# Reading a minibinder's interface with a phosphopantetheine-containing protein

The starting design is a 94-residue minibinder that rests its third and fourth helices against a phosphopantetheine-containing protein from Saccharomonospora.

Target sequence, possibly one domain of the protein: MSDPDISMEELGELLSSSSGVRVDTAELTAATTFDDLGLDSLAVLGVITAIERNRGVVLPPEAQETRSVREFLTILNDTLRKAA

Starting design: SLEALFRLLDALDRSDSDDGLEQMREILRFLEEDGDETEPFLAVRAGFRDVTQRRLERFEREGSPPEEIRRLARFLIRALRDHVKKVIEEVRAQ

The predicted pose of the binder on its target:
Amino acid sequence: MSDPDISMEELGELLSSSSGVRVDTAELTAATTFDDLGLDSLAVLGVITAIERNRGVVLPPEAQETRSVREFLTILNDTLRKAA
Amino acid sequence: SLEALFRLLDALDRSDSDDGLEQMREILRFLEEDGDETEPFLAVRAGFRDVTQRRLERFEREGSPPEEIRRLARFLIRALRDHVKKVIEEVRAQ
Repeated sequence: MSDPDISMEELGELLSSSSGVRVDTAELTAATTFDDLGLDSLAVLGVITAIERNRGVVLPPEAQETRSVREFLTILNDTLRKAA
Repeated sequence: SLEALFRLLDALDRSDSDDGLEQMREILRFLEEDGDETEPFLAVRAGFRDVTQRRLERFEREGSPPEEIRRLARFLIRALRDHVKKVIEEVRAQ
């Protein structure tokens, strides 16, 4: 059975396509923030909107308030697991 | 215009409104009714409309708690305002 989780690489591709900012997954650390990548709050909202549309899920309010890319991914995958 | 849009968003952020749905509807009305056809405005309009409309549809469909709607609307308004400010500054810097 396929794992519903999105990888950090897949998230990097979503961020890139939604924002126009190239995200290099090799440079991502546990402490990397959206601000470190040049992504503002609107870019994050755009990614959330795209994920909710494409996966048919509803992300909790905490997702839009995260500063950490890794924390965002954790919330996202927790949501995807519960929806599966 | 971008400046009129900024003033709207700034006013909404300063408002002590309990009605996040109406705030989002007001944004959508402005985006549709403003006659600005400059490239910077049109680019902003397309992105802002998509994000705002989808959030509005989610809340209407799911009957989200009023406090959650207010929290998400306030974050949205601030995110849009800050982005518009950056675009205005970029246009003025050329």

Binder helix 3 runs past the target's helical residues Leu42, Thr49, Glu52 and Arg53 to the loop at Val58. Helix 4 stretches from the target's Pro61, Gln64 and Glu65, over Leu45, to Asp40, Ser41 and Leu42. All structures and binding changes described here are computed, not measured at the bench.

## The target's Pro61 and the face around Thr49

The binder's Leu72 lies against the target's Pro61 and Gln64. What happens when L72R puts a charge there?

Result: The variant ranks lower than the start, and the calculation cannot place it reliably on the target. A charged group is probably a poor partner for the nonpolar proline ring.

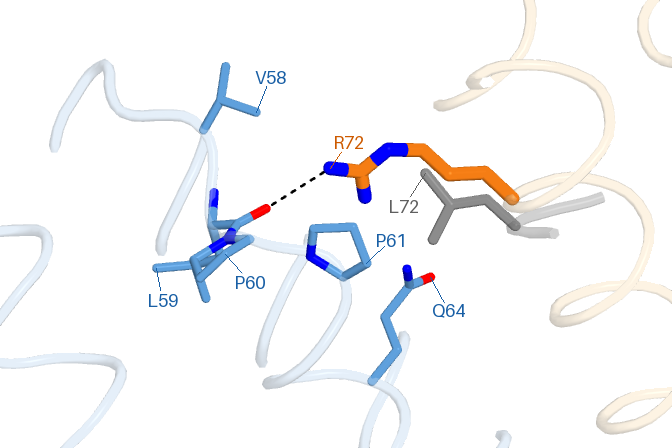
L72R beside target Val58, Leu59, Pro60, Pro61 and Gln64, with the old side chain gray, the new one orange and target residues blue. Here and below, any dashes link polar atoms that lie close in one sampled model; the text follows the consensus of the predictions, so the two can differ.

Binder Arg55 only grazes the target's Leu45, Ile48, Thr49, Glu52 and Gln64. Binder Arg58 forms a salt bridge with target Glu52, leans on Val58 and hydrogen-bonds to the Leu59 backbone. How does the aromatic pair R55W and R58F fare?

Result: The predicted effect is negative, and the binding position becomes uncertain. Phenylalanine cannot reproduce Arg58's polar bonds, though either substitution could be responsible.

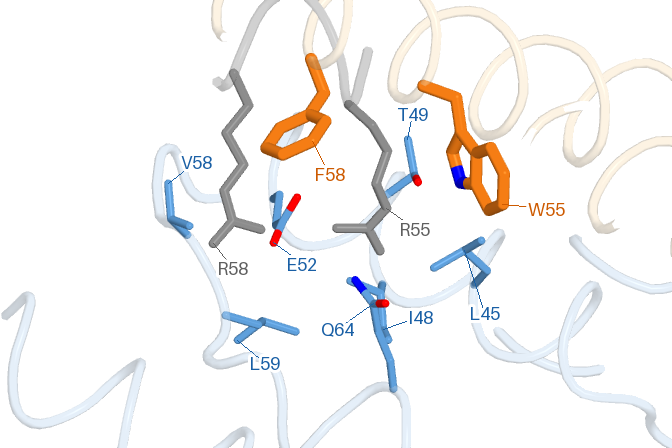
R55W and R58F with target Leu45, Ile48, Thr49, Glu52, Val58, Leu59 and Gln64.

The binder's Asp50 just reaches the target's Thr49. What does a branched, nonpolar side chain do here, in D50I?

Result: The ranking is essentially unchanged, so the start remains the best design so far. Ile50 finds no lasting partner. Binder Arg55 gains contact with target Leu45 and hydrogen bonds to its backbone and to Thr49, without evident benefit.

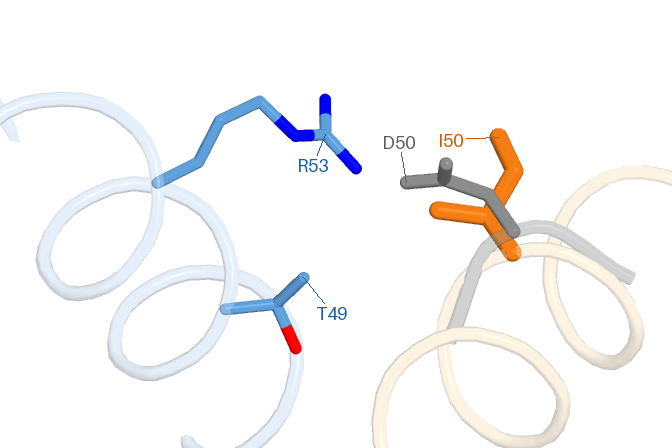
D50I near target Thr49 and Arg53.

On helix 4, Arg71 touches the target's Pro61 and pairs with its Glu65. What if R71I is combined with R55H, at the loosely engaged arginine of helix 3?

Result: The calculation disfavors the pair and yields no dependable arrangement of the complex. Losing the Glu65 salt bridge may matter, as may the shorter reach of histidine.

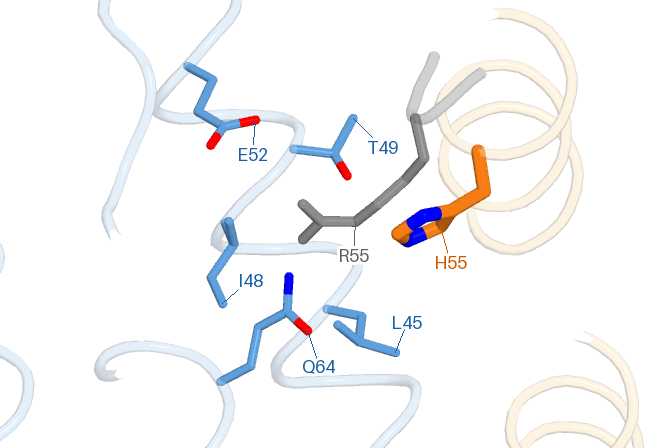
R55H among target Leu45, Ile48, Thr49, Glu52 and Gln64.

## The target's Leu42 and Asp40

The binder's Phe48 rests on the target's Leu42. How does F48L, smaller but still hydrophobic, compare?

Result: It ranks higher and becomes the best design so far. Leu48 hardly reaches Leu42, while binder Arg55 now lies against target Thr49 and forms a salt bridge with Glu52. Less bulk near Leu42 may let helix 3 settle more comfortably.

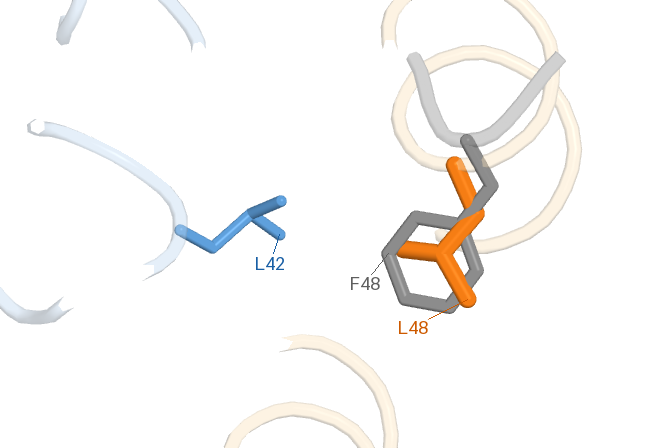
F48L next to target Leu42.

With Leu48 in place, consider binder Lys86, which forms a salt bridge with the target's loop residue Asp40. What follows from K86L?

Result: The predicted effect is strongly negative, with no trustworthy placement of the binder. Leucine offers a carboxylate neither charge nor hydrogen bonds, so the loss suggests that this salt bridge anchors the end of helix 4.

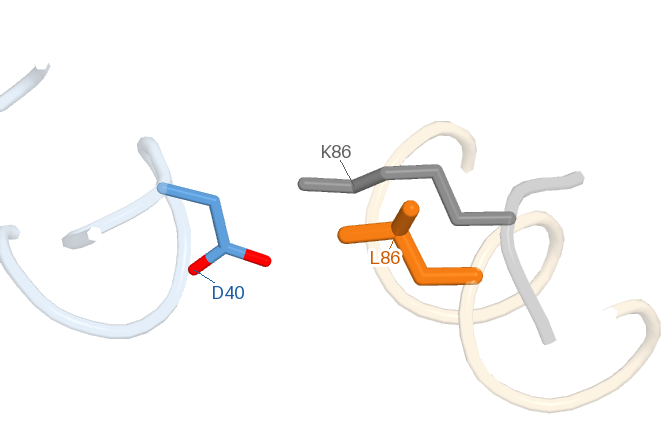
K86L opposite target Asp40.

## Around the target's Thr49, Glu52 and Arg53

Binder Arg55 now touches target Thr49 and pairs with Glu52. Where does the short, neutral amide of R55N rank?

Result: Far lower, and the complex has no well-defined geometry. Since this substitution stands alone, arginine's length, charge or both appear important in this design.

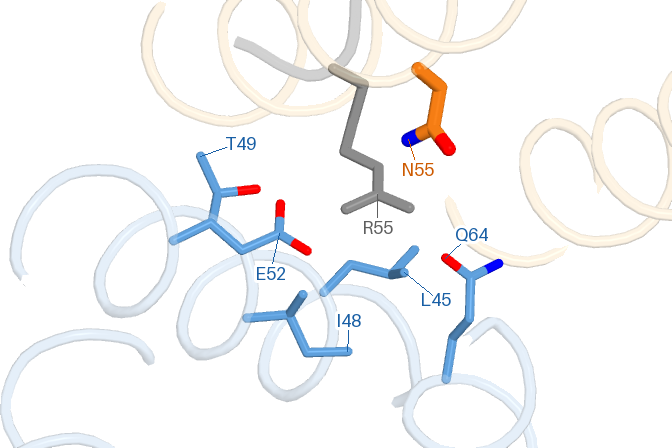
R55N facing target Leu45, Ile48, Thr49, Glu52 and Gln64.

Suppose valine replaces both that arginine and binder Leu80, which sits against target Leu42. What do R55V and L80V do together?

Result: They are heavily disfavored, leaving the binder's position unresolved. Removing Arg55 could be enough, judging by R55N, so this variant says little about valine at position 80.

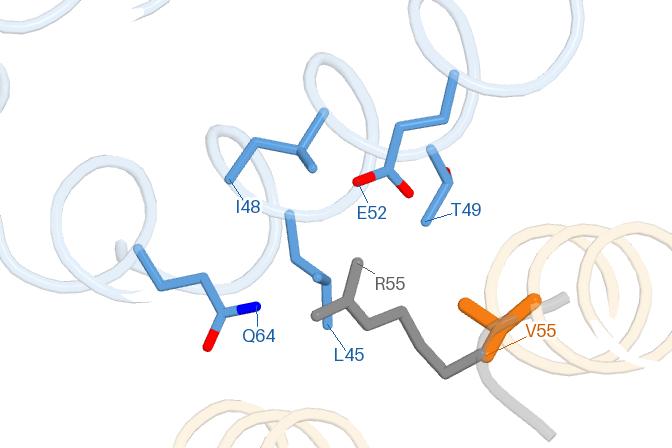
R55V with target Leu45, Ile48, Thr49, Glu52 and Gln64.

Return to binder Arg58, which links the target's Glu52 to Val58 and the Leu59 backbone. What comes of reversing its charge with R58E?

Result: The variant ranks far lower and cannot be positioned with confidence. Glutamate probably turns an attraction to Glu52 into repulsion, and its side chain cannot donate the hydrogen bond to the backbone.

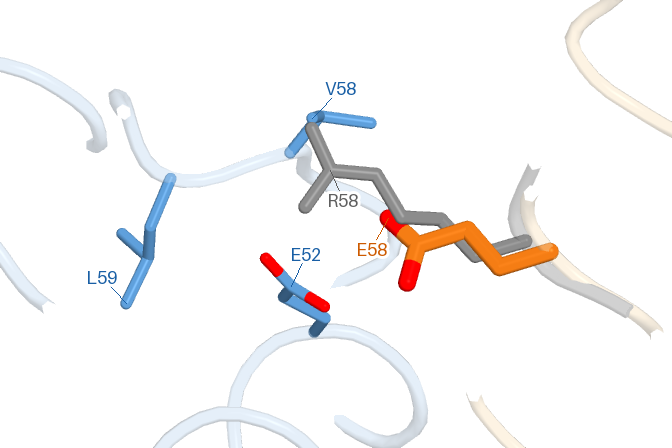
R58E beside target Glu52, Val58 and Leu59.

Binder Arg54 lies against the target's Thr49 and Arg53, close to the latter's positive charge. How does R54Y change things?

Result: The calculation favors it, and Tyr54 joins Leu48 in the best design so far. The tyrosine covers target Thr49, Glu52 and Arg53 and hydrogen-bonds to Glu52, while binder Asp50 gains a salt bridge with Arg53. Binder Arg55 trades its Thr49 packing and Glu52 salt bridge for contact with target Leu45 and a hydrogen bond to that residue's backbone. Binder Arg58 loses its bond to target Leu59. Relief of repulsion and the ring's broad surface plausibly outweigh these losses.

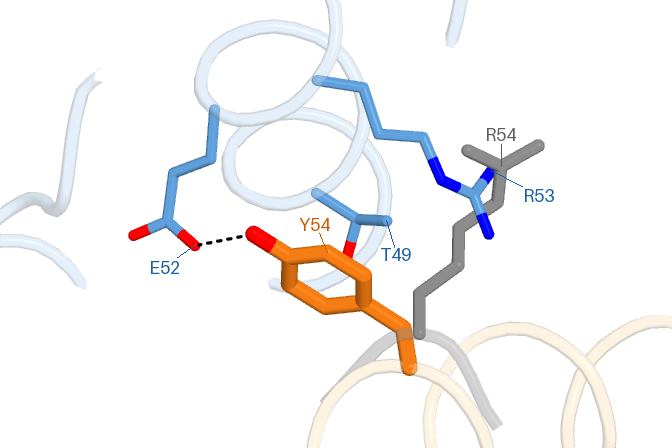
R54Y against target Thr49, Glu52 and Arg53.

Now that binder Asp50 pairs with target Arg53, what is the effect of lengthening it by one carbon, in D50E?

Result: The predicted effect is neutral, and Asp50 stays. Glu50 makes the same salt bridge, so either acid seems able to span the gap.

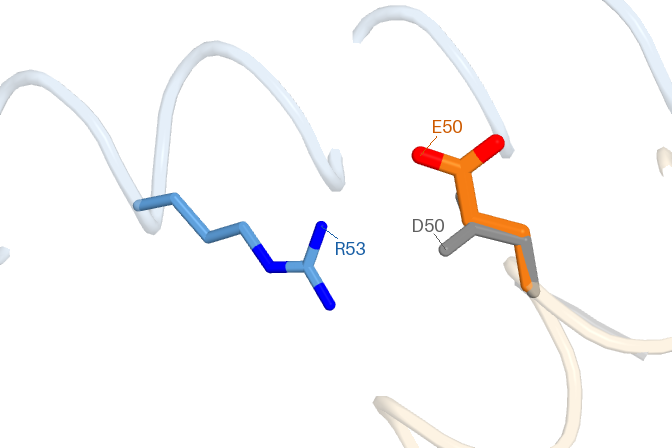
D50E alongside target Arg53.

At this stage binder Arg55 touches target Leu45 and hydrogen-bonds to its backbone and to Thr49, while binder Glu68 rests on target Pro61. What about R55K together with E68R?

Result: This combination ranks lower. Lys55 only skims the target's Leu45, Ile48, Glu52 and Gln64, and Arg68 merely brushes the stretch from Val58 to Pro61. Lysine keeps the charge but may miss arginine's forked array of hydrogen-bond donors, although its effect cannot be separated from that of E68R.

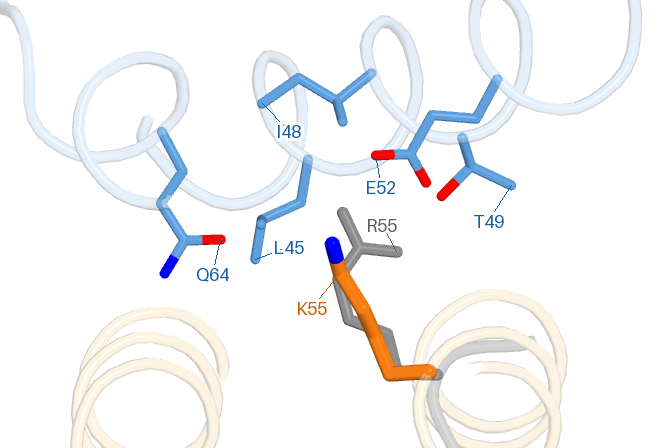
R55K near target Leu45, Ile48, Thr49, Glu52 and Gln64.

Binder Tyr54 spans the target's Thr49, Glu52 and Arg53. How does an acid perform in its place, in Y54E?

Result: The predicted effect is negative. Glu54 keeps the Thr49 contact and forms a salt bridge with Arg53, but gives up tyrosine's hold on Glu52. Binder Arg55 leaves target Leu45 to pair with Glu52. The ring's coverage and hydrogen bond appear to be worth more here than added charge pairs.

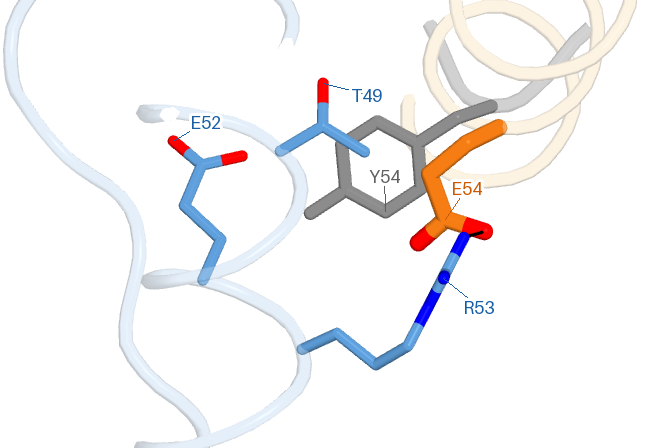
Y54E with target Thr49, Glu52 and Arg53.

What if the same tyrosine becomes a neutral amide, Y54Q, while E68V replaces the binder glutamate that touches target Pro61?

Result: The variant is disfavored. Gln54 touches target Thr49 and hydrogen-bonds to Arg53, and Val68 has no steady partner. The binder loses Asp50's salt bridge, Arg55's bond to the Leu45 backbone and Phe75's contact with target Glu65. In exchange, its Arg55 pairs with target Glu52, its Arg58 presses on that same residue and its Leu76 meets target Leu45. Losing the ring may again be costly, but E68V could contribute.

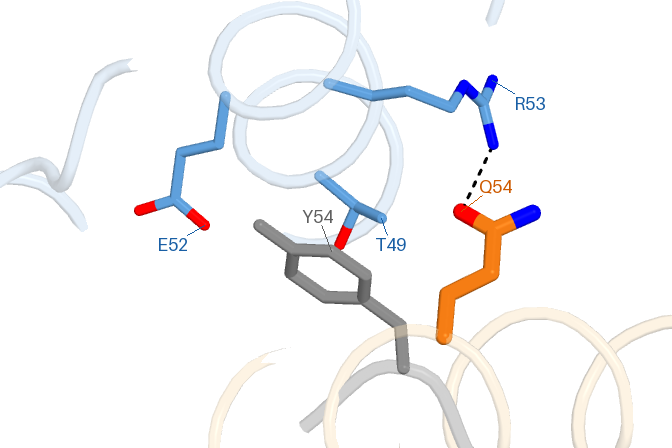
Y54Q beside target Thr49, Glu52 and Arg53.

## Helix 4 and the edges of the interface

The best design so far still has Leu80 against the target's Leu42. What happens when L80A cuts that side chain to a methyl group?

Result: The predicted effect is positive, and Ala80 is carried forward. It scarcely touches Leu42, and binder Val51 also loses contact there, but binder Ala79 now meets Leu42 and binder Leu76 reaches target Leu45. As with F48L, a smaller residue may let the helices seat more closely.

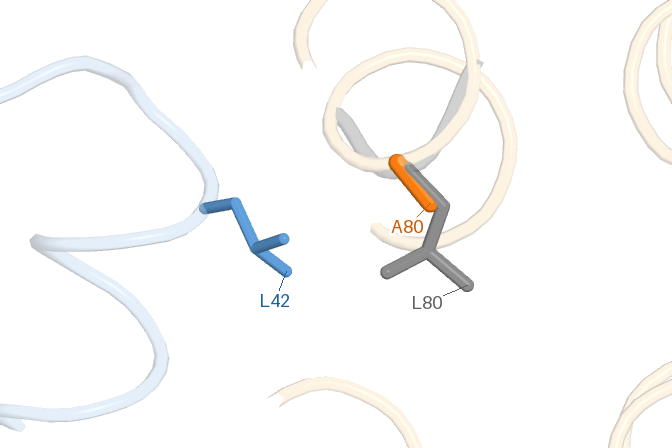
L80A next to target Leu42.

Binder Glu68 contacts target Pro61, whereas Ala93, near the binder's end, has no regular partner on the target. How do E68T and A93R fare together?

Result: They rank about level with the best design so far, and neither is kept. Thr68 makes only glancing contact with Pro61, and Arg93 finds no stable contact. Glu68's packing therefore seems to contribute little.

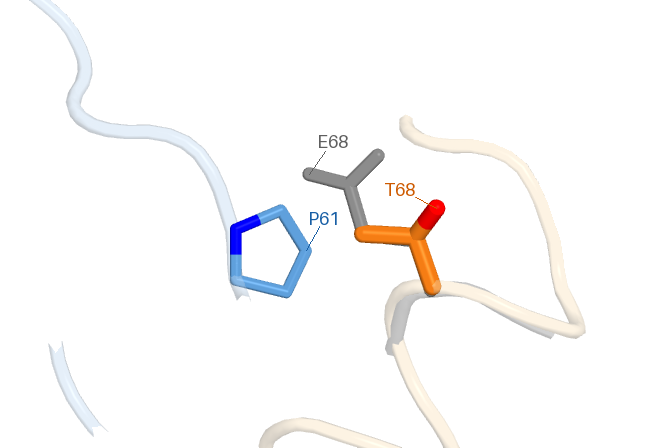
E68T near target Pro61.

Binder Asp50 pairs with target Arg53, and binder Leu72 lies on target Pro61 and Gln64. What is the combined effect of D50I and L72F?

Result: The variant ranks higher, and both substitutions are kept. Ile50 only grazes target Thr49 and Arg53, and Phe72 lightly touches Leu45 and Gln64. Binder Arg55 loses its packing on Leu45 and its hydrogen bonds to Leu45 and Thr49. These contacts do not explain the gain. D50I alone was neutral, but in a different background, so neither substitution can take the credit.

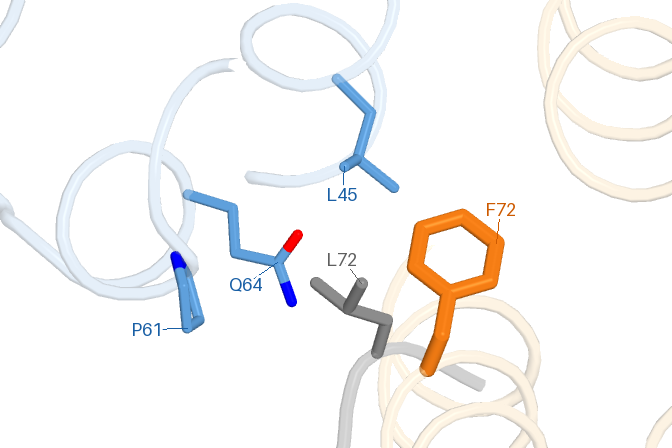
L72F among target Leu45, Pro61 and Gln64.

## The whole interface

The best design overall carries F48L, D50I, R54Y, L72F and L80A. It ranks far higher than the start, and its interface is predicted with confidence.

Final sequence: SLEALFRLLDALDRSDSDDGLEQMREILRFLEEDGDETEPFLAVRAGLRIVTQYRLERFEREGSPPEEIRRFARFLIRAARDHVKKVIEEVRAQ

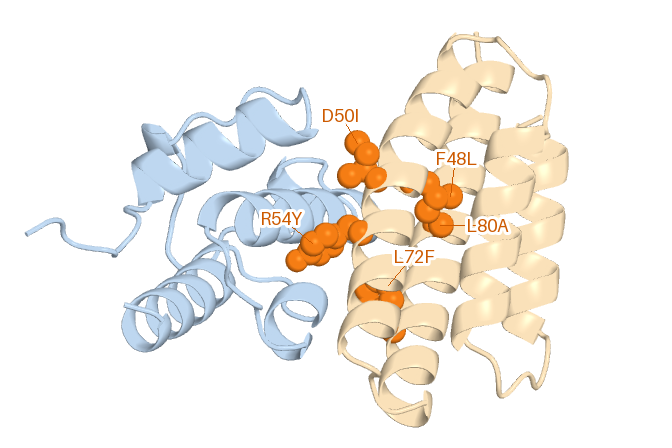
The final complex, with the target pale blue, the binder pale orange and the side chains that differ from the start as orange spheres.

What, then, does this target want from a binder? On helix 3, the predictions favor nonpolar Val51 against target Leu45, and a hydrogen-bonding aromatic, Tyr54, across target Thr49, Glu52 and Arg53. The long, positive Arg58 pairs with target Glu52 and rests on Val58.

On helix 4, the favored design lays Phe75's ring over target Ser41, Leu45 and Gln64, fits the small Ala79 against Ser41 and Leu42, and uses His83 to touch Leu42 and hydrogen-bond to Asp40. Those binder positions were never varied, so their preferences are inferred from contacts alone. The positive Lys86 completes the hold on target Asp40.

The predictions also favor modest bulk around target Leu42, with leucine at binder position 48 and alanine at 80, and they favor Ile50 and Phe72 as a pair. Binder Arg55 is worth retaining: every variant that replaces it ranks lower, although it has no firm contact in the final complex. The calculations argue against an acid at binder position 58, a charged side chain in place of Tyr54, arginine at 72, and trading Lys86's charge for a hydrophobic residue.